The target is ribosome maturation factor RimM from a Campylobacterota bacterium.

Target sequence: MSSPHTNPSWFLVAQIGRTVGLQGDLKLHLHTDFPEQFKPGMKFETATHGQLAINRYDFAKGLIRFVGFESLESAKSLTNVWLYATPEQTKANCILKEGQYLWSDIIGCIIIENGIILGKVKAIDRLGDTDYLQIETSFKLTSKHKLSSHFLIPYIKRYIVSVDIAQKTITTKDAKDILEAS

Starting minibinder sequence: ERALSDAELAADEDLIARIERAGEELIRRGVPNAERVLGAARRSIRRYRRRRDRGDRRERRERRRRYRRVFEVYLDILRDALETARRRARQ

Backbone model:
């Protein structure tokens, strides 16, 4: 069972699919907005196979091959394995469009809602097509109001009003409901 | 006048059951982060069950509304992830 044991700081970027052909090609199912990072020589983390280095990636066909897994038999061991990027790999390799933010720039931001600090972004998870911010609740709220020390905020317009990377703040709405419901 | 109706309780438990089923299927499929998201939903569910009958009618209605909004978001996200996982399995 390739159940991932992951480092909280890693960002999910893809899942390896089935083998194609005899030369180690595998389908790649993207879970990132930045497929340009899958260049030869780039390395990605896995829970089950350590770090994998890309031999080649064909974006148009959705096929990838990894160094050291260049035969059908060896490549089969990689099916269904999840690929992750570290913050450093992401920062070095991604091209940002306007309004896009690196997860490494979001981590550490303070969550503010209606002038009240709710907490700080500790990590980001992706489930399907939705990112979740893992929030460490502010000490004031945990100690004085007996609220949960951790909660998740879906990174969607229902909750996210604005992001200010320079100030390291994220303004939210209705996210306190999640904390109080946690 | 002070407690949830049988219909409201049944509706709330149906929503909860849907969340649990969707999350459990994602976990069975090995989808990363499914266990963390379902865990957060379960903590919220336990908190709601402990508190749903406290307070006056206005407080109970507001609490139920708040929790159901959060539960619906959890369900949407889990279902979207499950649809994605199923689509990928068919490729």
């Amino acid at each position: 069972m390739s159940s991932p044991h992951t480092n909280p700081s890693w960002f999910l970027v893809a899942q390896i699919g089935r083998t194609v052909g005899l030369q180690g090609d595998l389908k790649l199912h993207l879970h990132t907005d930045f497929p340009e990072q899958f260049k030869p020589g780039m390395k990605f983390e896995t829970a089950t196979h350590g770090q994998l280095a890309i031999n080649r990636y064909d974006f148009a066909k959705g096929l990838i091959r990894f160094v050291g897994f260049e035969s059908l038999e060896s490549a089969k061991s990689l099916t269904n394995v999840w690929l992750y990027a570290t913050p450093e790999q992401t920062k070095a390799n991604c091209i940002l469009k306007e309004g896009q933010y690196l997860w490494s720039d979001i981590i550490g931001c303070i969550i503010i809602e209606n002038g009240i600090i709710l907490g700080k972004v500790k990590a980001i998870d992706r489930l399907g097509d939705t990112d979740y911010l893992q929030i460490e609740t502010s000490f004031k709220l945990t100690s004085k109001h007996k609220l949960s020390s951790h909660f998740l905020i879906p990174y969607i317009k229902r909750y996210i009003v604005s992001v200010d990377i320079a100030q390291k703040t994220i303004t939210t709405k209705d996210a306190k409901d999640i904390l109080e419901a946690s | 006048e002070r407690a949830l109706s049988d219909a409201e309780l049944a509706a709330d438990e149906d929503l909860i059951a849907r969340i649990e089923r969707a999350g459990e299927e994602l976990i069975r499929r090995g989808v990363p982060n499914a266990e963390r998201v379902l865990g957060a939903a379960r903590r919220s569910i336990r908190r709601y069950r402990r508190r749903r009958d406290r307070g006056d009618r206005r407080e109970r209605r507001e609490r139920r509304r708040r929790y159901r909004r959060v539960f619906e978001v959890y369900l949407d996200i889990l279902r979207d992830a499950l649809e994605t996982a199923r689509r990928r399995a068919r490729q």

Every structure and every change in binding described here is predicted by computation rather than measured.

In the first trial, Arg66Phe in the binder's third helix makes predicted binding much weaker. The arginine rests against the target's Asp177 and forms a salt bridge with its Glu180. Phenylalanine touches both, along with the target's Ala181, but cannot pair with their negative charges, which probably explains the loss. The starting design remains the template, the best design so far and the basis of the next trial.

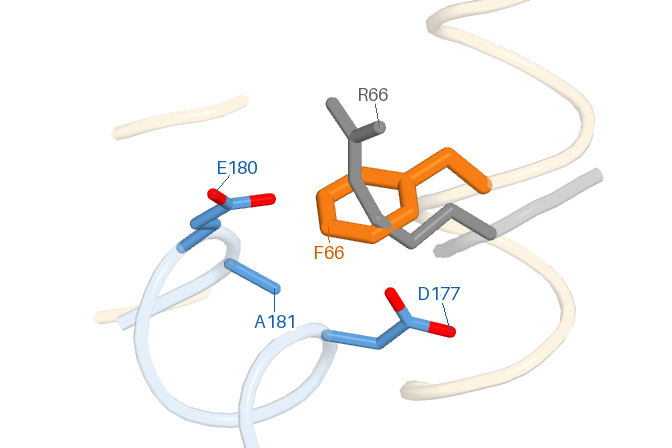
Arg66Phe, with the old side chain in gray, the new one in orange, and the target's Asp177, Glu180 and Ala181 in blue. Throughout, dashed lines are the polar contacts of just the one model drawn; the text goes by what most predictions agree on, which may be fewer bonds.

Carrying Pro32Gly and Tyr67Leu, the binder is expected to attach far less firmly. Its loop residue Pro32 lies against the target's Trp82, while Tyr67, in its third helix, touches the target's Ala181 and hydrogen bonds to the backbone of Glu180. Glycine may loosen the loop, and leucine lacks a hydroxyl group. The variant cannot be placed reliably on the target, however, so its contacts are unknown and neither replacement can be singled out.

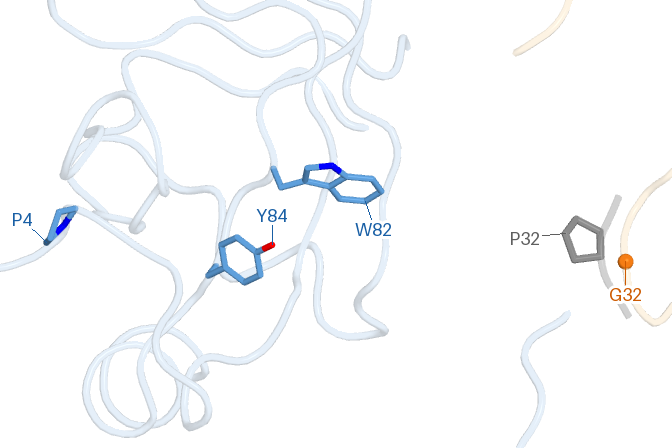
Pro32Gly beside the target's Pro4, Trp82 and Tyr84.

The computed affinity conferred by Ala34Leu and Arg36Leu, both in the second helix, roughly equals that of the template. The binder's Leu34 makes fuller contact with the target's Leu127 than alanine does. Its Leu36 gives up a salt bridge to the target's Asp125, keeps contact with Gln134 and gains Tyr132. Added nonpolar contact may offset the lost charge pair. Neither replacement is kept.

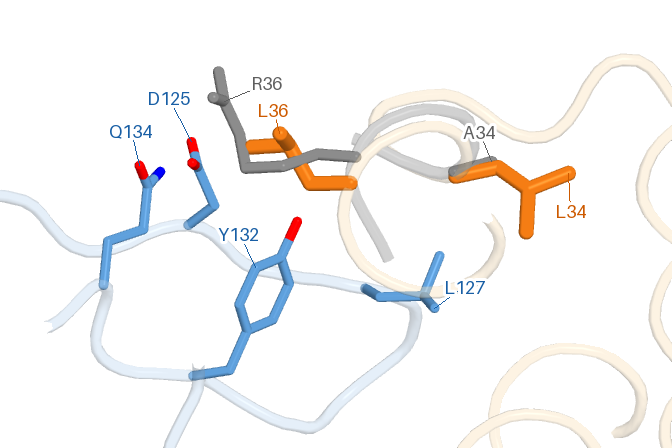
Ala34Leu and Arg36Leu with the target's Asp125, Leu127, Tyr132 and Gln134.

Asn33Tyr with Arg88Asp leaves the design a much weaker binder in the prediction. Asn33, in the binder's loop, hydrogen bonds to the backbone of the target's Arg126; tyrosine touches the target's Leu12, Asp125 and Arg126 but loses that bond. Late in the binder's third helix, Asp88 still reaches the target's His29 and His31, but lacks the arginine's bond to the Leu30 backbone. Either loss could contribute, and the template stands.

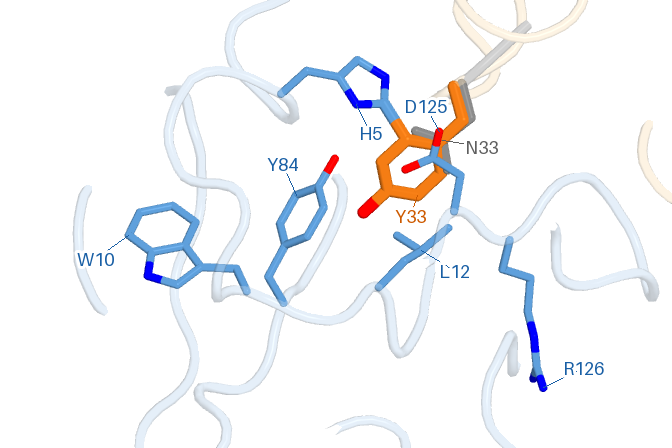
Asn33Tyr among target residues including Leu12, Asp125 and Arg126.

Val73Ala makes modelled binding weaker. Valine, in the binder's third helix, touches the target's Arg158 and Tyr159, whereas alanine reaches only Tyr159. In this template the larger side chain appears to supply useful contact, and it stays.

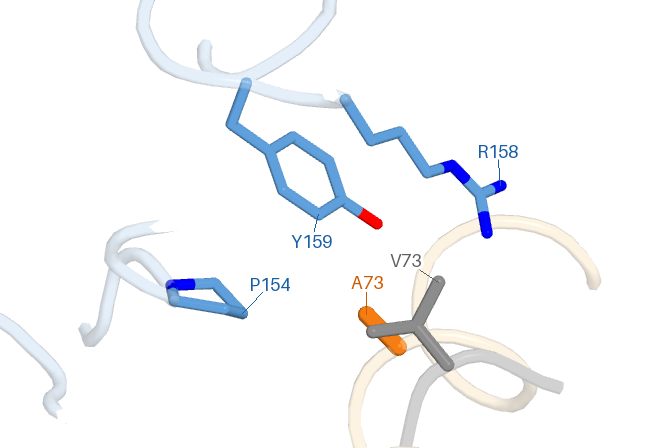
Val73Ala facing the target's Pro154, Arg158 and Tyr159.

With Val70Ala and Gln91Arg, the binder is predicted to hold the target less firmly. Its Val70, in the third helix, sits against the target's Asp177 and Ile178, while alanine only grazes Ile178 and Ala181. At the binder's tip, a backbone hydrogen bond to the target's Arg18 disappears. A new salt bridge between the binder's Arg65 and the target's Asp177 apparently fails to compensate, and the pair is dropped.

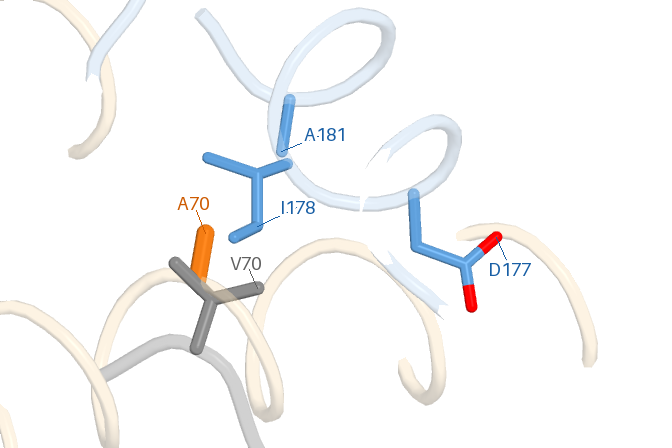
Val70Ala near the target's Asp177, Ile178 and Ala181.

The predicted affinity conferred by Ile77Met exceeds that of the template. From the third helix, isoleucine meets the target's Thr130, Tyr132 and Pro154, and methionine retains the last two. Its flexible, unbranched chain may fit more easily against their rings. The binder's Arg87 and Arg88 also gain salt bridges to the target's Asp129, so part of the benefit may be indirect. This variant becomes the template.

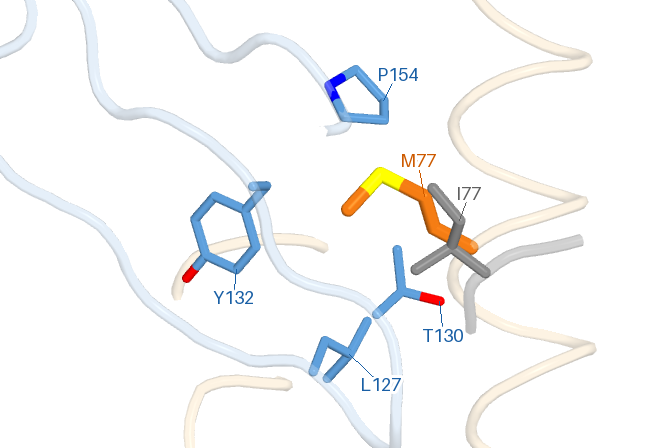
Ile77Met with the target's Leu127, Thr130, Tyr132 and Pro154.

Val73Ala, repeated on the new template, leaves an about equally good binder by computation. Valine here contacts the target's Pro154 and Tyr159, and alanine merely brushes Tyr159. Meanwhile the binder's Leu26 and Met77 gain contact with the target's Leu127, and its Arg47 bonds to the backbone of the target's Glu180. These adjustments may absorb the cost seen earlier, suggesting that a side chain's value depends on its neighbours. The template is unchanged.

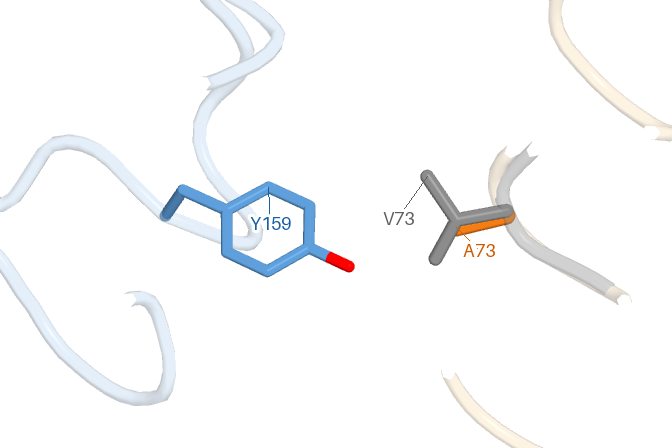
Val73Ala beside the target's Tyr159, with the old binder superimposed on the new pose.

Together, Leu78Ser and Arg88Ala make predicted binding much weaker. The binder's Arg88 loses its salt bridge to the target's Asp129, and its Leu78, also in the third helix, loses a glancing contact with the target's Leu127. Neither new residue engages the target consistently. The missing charge could matter, or a small polar serine could destabilize the binder's helices; this trial alone cannot say. Both are discarded.

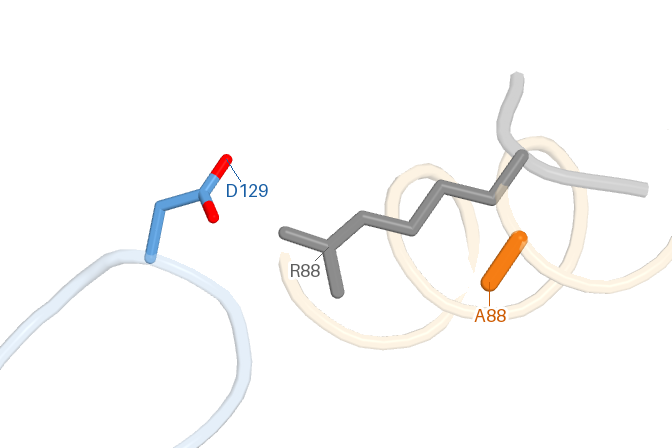
Arg88Ala opposite the target's Asp129.

Carrying Leu78Met and Ala81Arg, the binder is expected to attach far less firmly. Methionine makes no lasting target contact. Arginine, a turn further along the third helix, touches the target's Leu127 as alanine does, but the binder shifts. Its Asn33 loses the target's Asp125 and Arg126, and its Val37 leaves the target's Leu127. Crowding by the long arginine is a plausible cause, and the template stands.

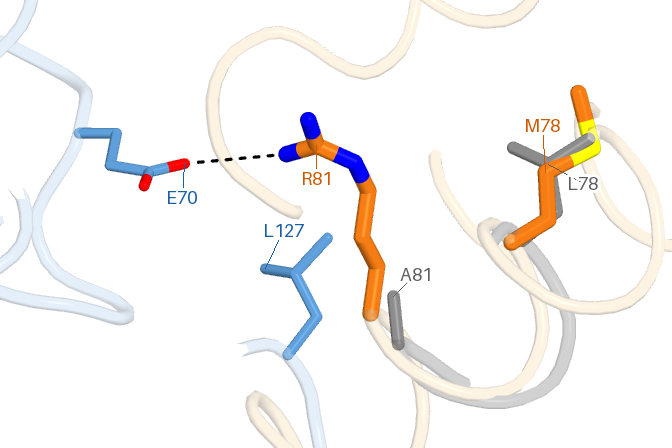
Leu78Met and Ala81Arg with the target's Glu70 and Leu127, the old binder overlaid on the new pose.

The modelled affinity conferred by Ala40Leu and Val70Trp trails that of the template by a wide margin. In the binder's second helix, Leu40 meets the target's Leu152 just as alanine does. Tryptophan keeps valine's contacts with the target's Ile178 and Ala181 and also reaches Leu152, as does the binder's Met77. The added contacts do not explain the decline, though two enlarged side chains converging on one leucine may overfill the space. Neither is kept.

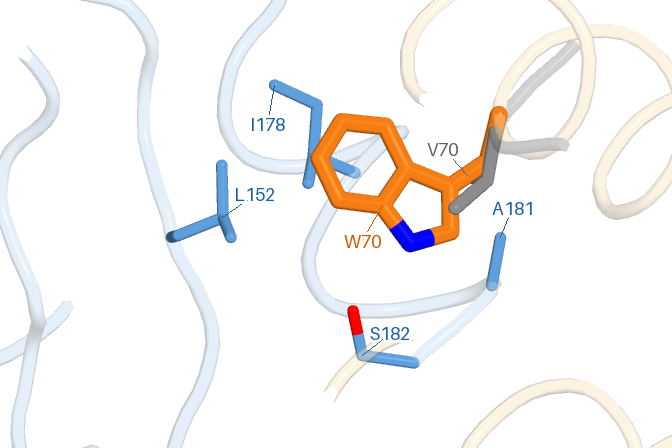
Val70Trp with the target's Leu152, Ile178, Ala181 and Ser182, the old binder overlaid on the new pose.

Ala81Leu alone leaves the design a much weaker predicted binder. Leucine still touches the target's Leu127, but the binder shifts as it does in the trial with Ala81Arg, and its Asn33 and Val37 lose the same contacts. Since a nonpolar side chain reproduces the disturbance, bulk is a likelier cause than charge. Alanine, which stays, seems to let the helix approach the target closely.

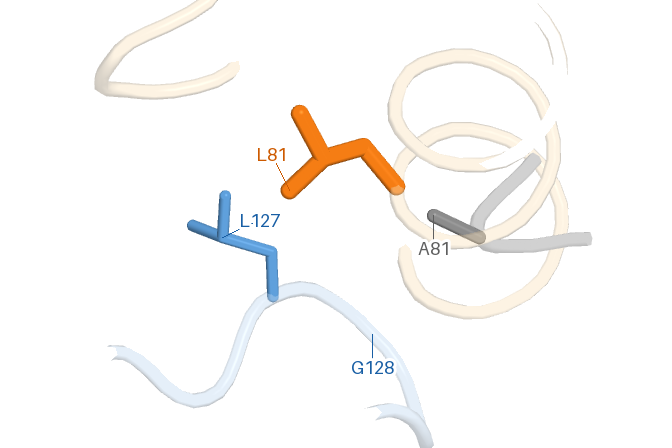
Ala81Leu beside the target's Leu127 and Gly128.

Arg88Ala by itself makes computed binding essentially no different. The salt bridge to the target's Asp129 gives way to a faint contact with its His29, so that charge pair appears dispensable. By inference, the large loss with Leu78Ser and Arg88Ala on this same template depends on the serine, perhaps through an effect on the binder's fold. Arginine is retained.

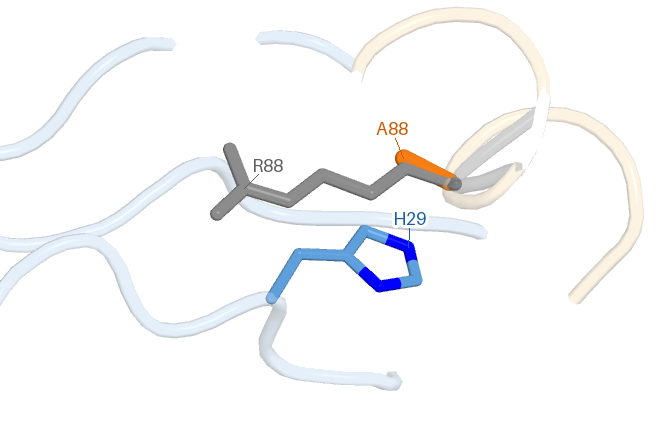
Arg88Ala near the target's His29, with the old binder superimposed on the new pose.

With Arg47Lys and Arg51Leu in its second helix, the binder is predicted to attach more firmly. Its Arg47 hydrogen bonds to the backbone of the target's last residue, Ser182, and lysine adds a bond to the backbone of the target's Glu180. A compact ammonium group may suit the exposed backbone oxygens at the end of a helix. Binder position 51 has no persistent target contact before or after, but leucine could act within the binder, so the credit cannot be divided. Both replacements enter the template.

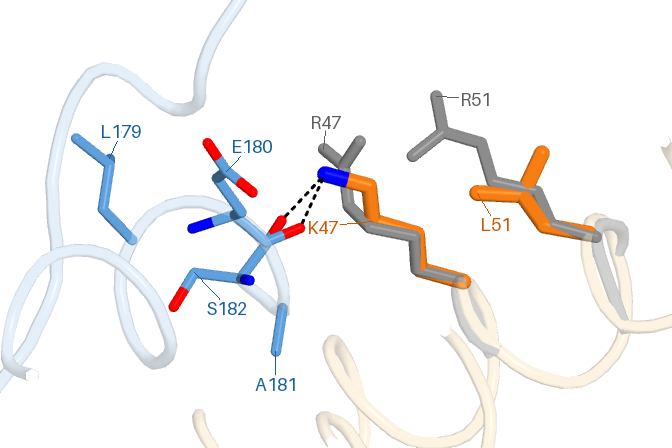
Arg47Lys and Arg51Leu with the target's Leu179 through Ser182, the old binder overlaid on the new pose.

The expected affinity conferred by Arg36Gln and Val73Ala exceeds that of the template. Arginine touches and hydrogen bonds to the target's Gln134; glutamine keeps a bond there while also bonding to and resting against the target's Tyr132. The shorter, neutral amide may match these polar side chains better. Alanine trades valine's contacts with the target's Pro154 and Tyr159 for marginal ones with Arg158 and Tyr159. Its earlier trials hint that glutamine supplies the gain, although Arg36Gln is not tested alone. Both are carried forward.

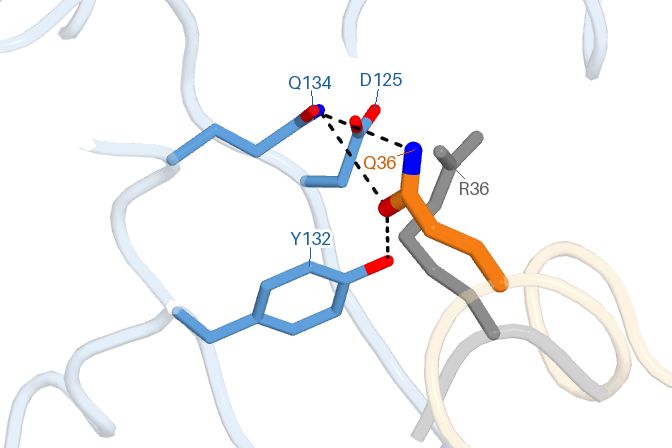
Arg36Gln facing the target's Asp125, Tyr132 and Gln134.

Asn33Tyr with Leu78Trp leaves a much weaker binder in the prediction. Tyrosine again forfeits the bond to the backbone of the target's Arg126, and the binder's Gln36 loses its hold on the target's Tyr132 and Gln134. Tryptophan only skims the target's Leu127 and Tyr132. Disruption of this polar network is a likely cause, though either replacement could be responsible, and neither is adopted.

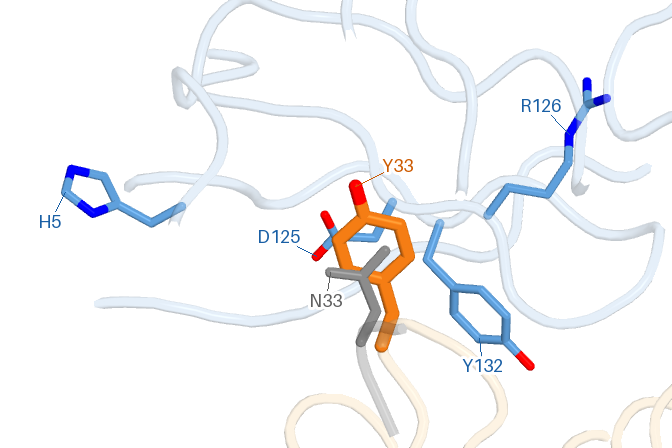
Asn33Tyr with the target's His5, Asp125, Arg126 and Tyr132.

Val31Ile and Leu78Ile make no appreciable difference to modelled binding. Both binder positions, one in the loop and one in the third helix, stay at the fringe of the target's Leu127. Conservative nonpolar exchanges seem to be tolerated there, and the template is unchanged.

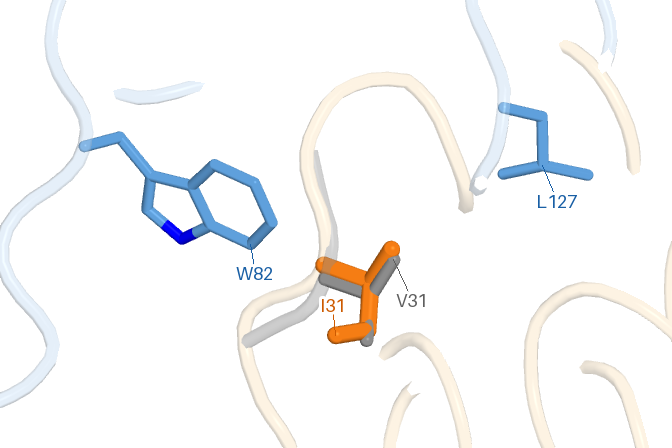
Val31Ile near the target's Trp82 and Leu127.

The best design overall carries Arg36Gln, Arg47Lys, Arg51Leu, Val73Ala and Ile77Met. It is predicted to bind far better than the starting design, and its interface is modelled with confidence.

Final sequence: ERALSDAELAADEDLIARIERAGEELIRRGVPNAEQVLGAARRSIRKYRRLRDRGDRRERRERRRRYRRVFEAYLDMLRDALETARRRARQ

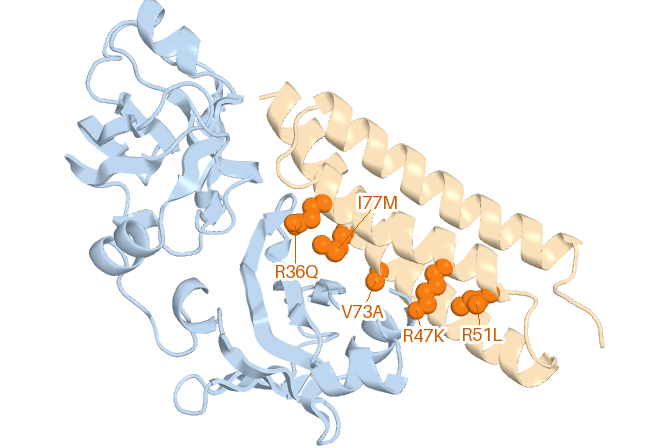
The final complex, with the target in pale blue, the binder in pale orange and the side chains that differ from the start as orange spheres.

Against RimM, the predictions favor a closely fitted nonpolar centre. The binder's Leu26, Val37 and Ala81 gather around the target's Leu127, and a flexible methionine at binder position 77 lies against the target's Tyr132 and Pro154. Modest side chains, the binder's Ala40 and Val70, meet the target's Leu152 and Ile178 respectively. Alanine suffices at binder position 73 once Met77 is present.

Around that centre, they favor neutral amides at binder positions 33 and 36, for the target's Arg126 backbone, Tyr132 and Gln134. They also favor positive side chains along the target's acidic end, from Asp177 to Ser182, most clearly the binder's Arg66 and probably its Lys47. The binder's Arg88, despite its contacts, appears optional. The predictions most directly disfavor bulk at binder position 81 and phenylalanine in place of the charge at 66. On the less certain evidence of paired replacements, they also argue against tyrosine at 33, serine at 78, enlarging 40 and 70 together, and giving up Pro32 and Tyr67 at once.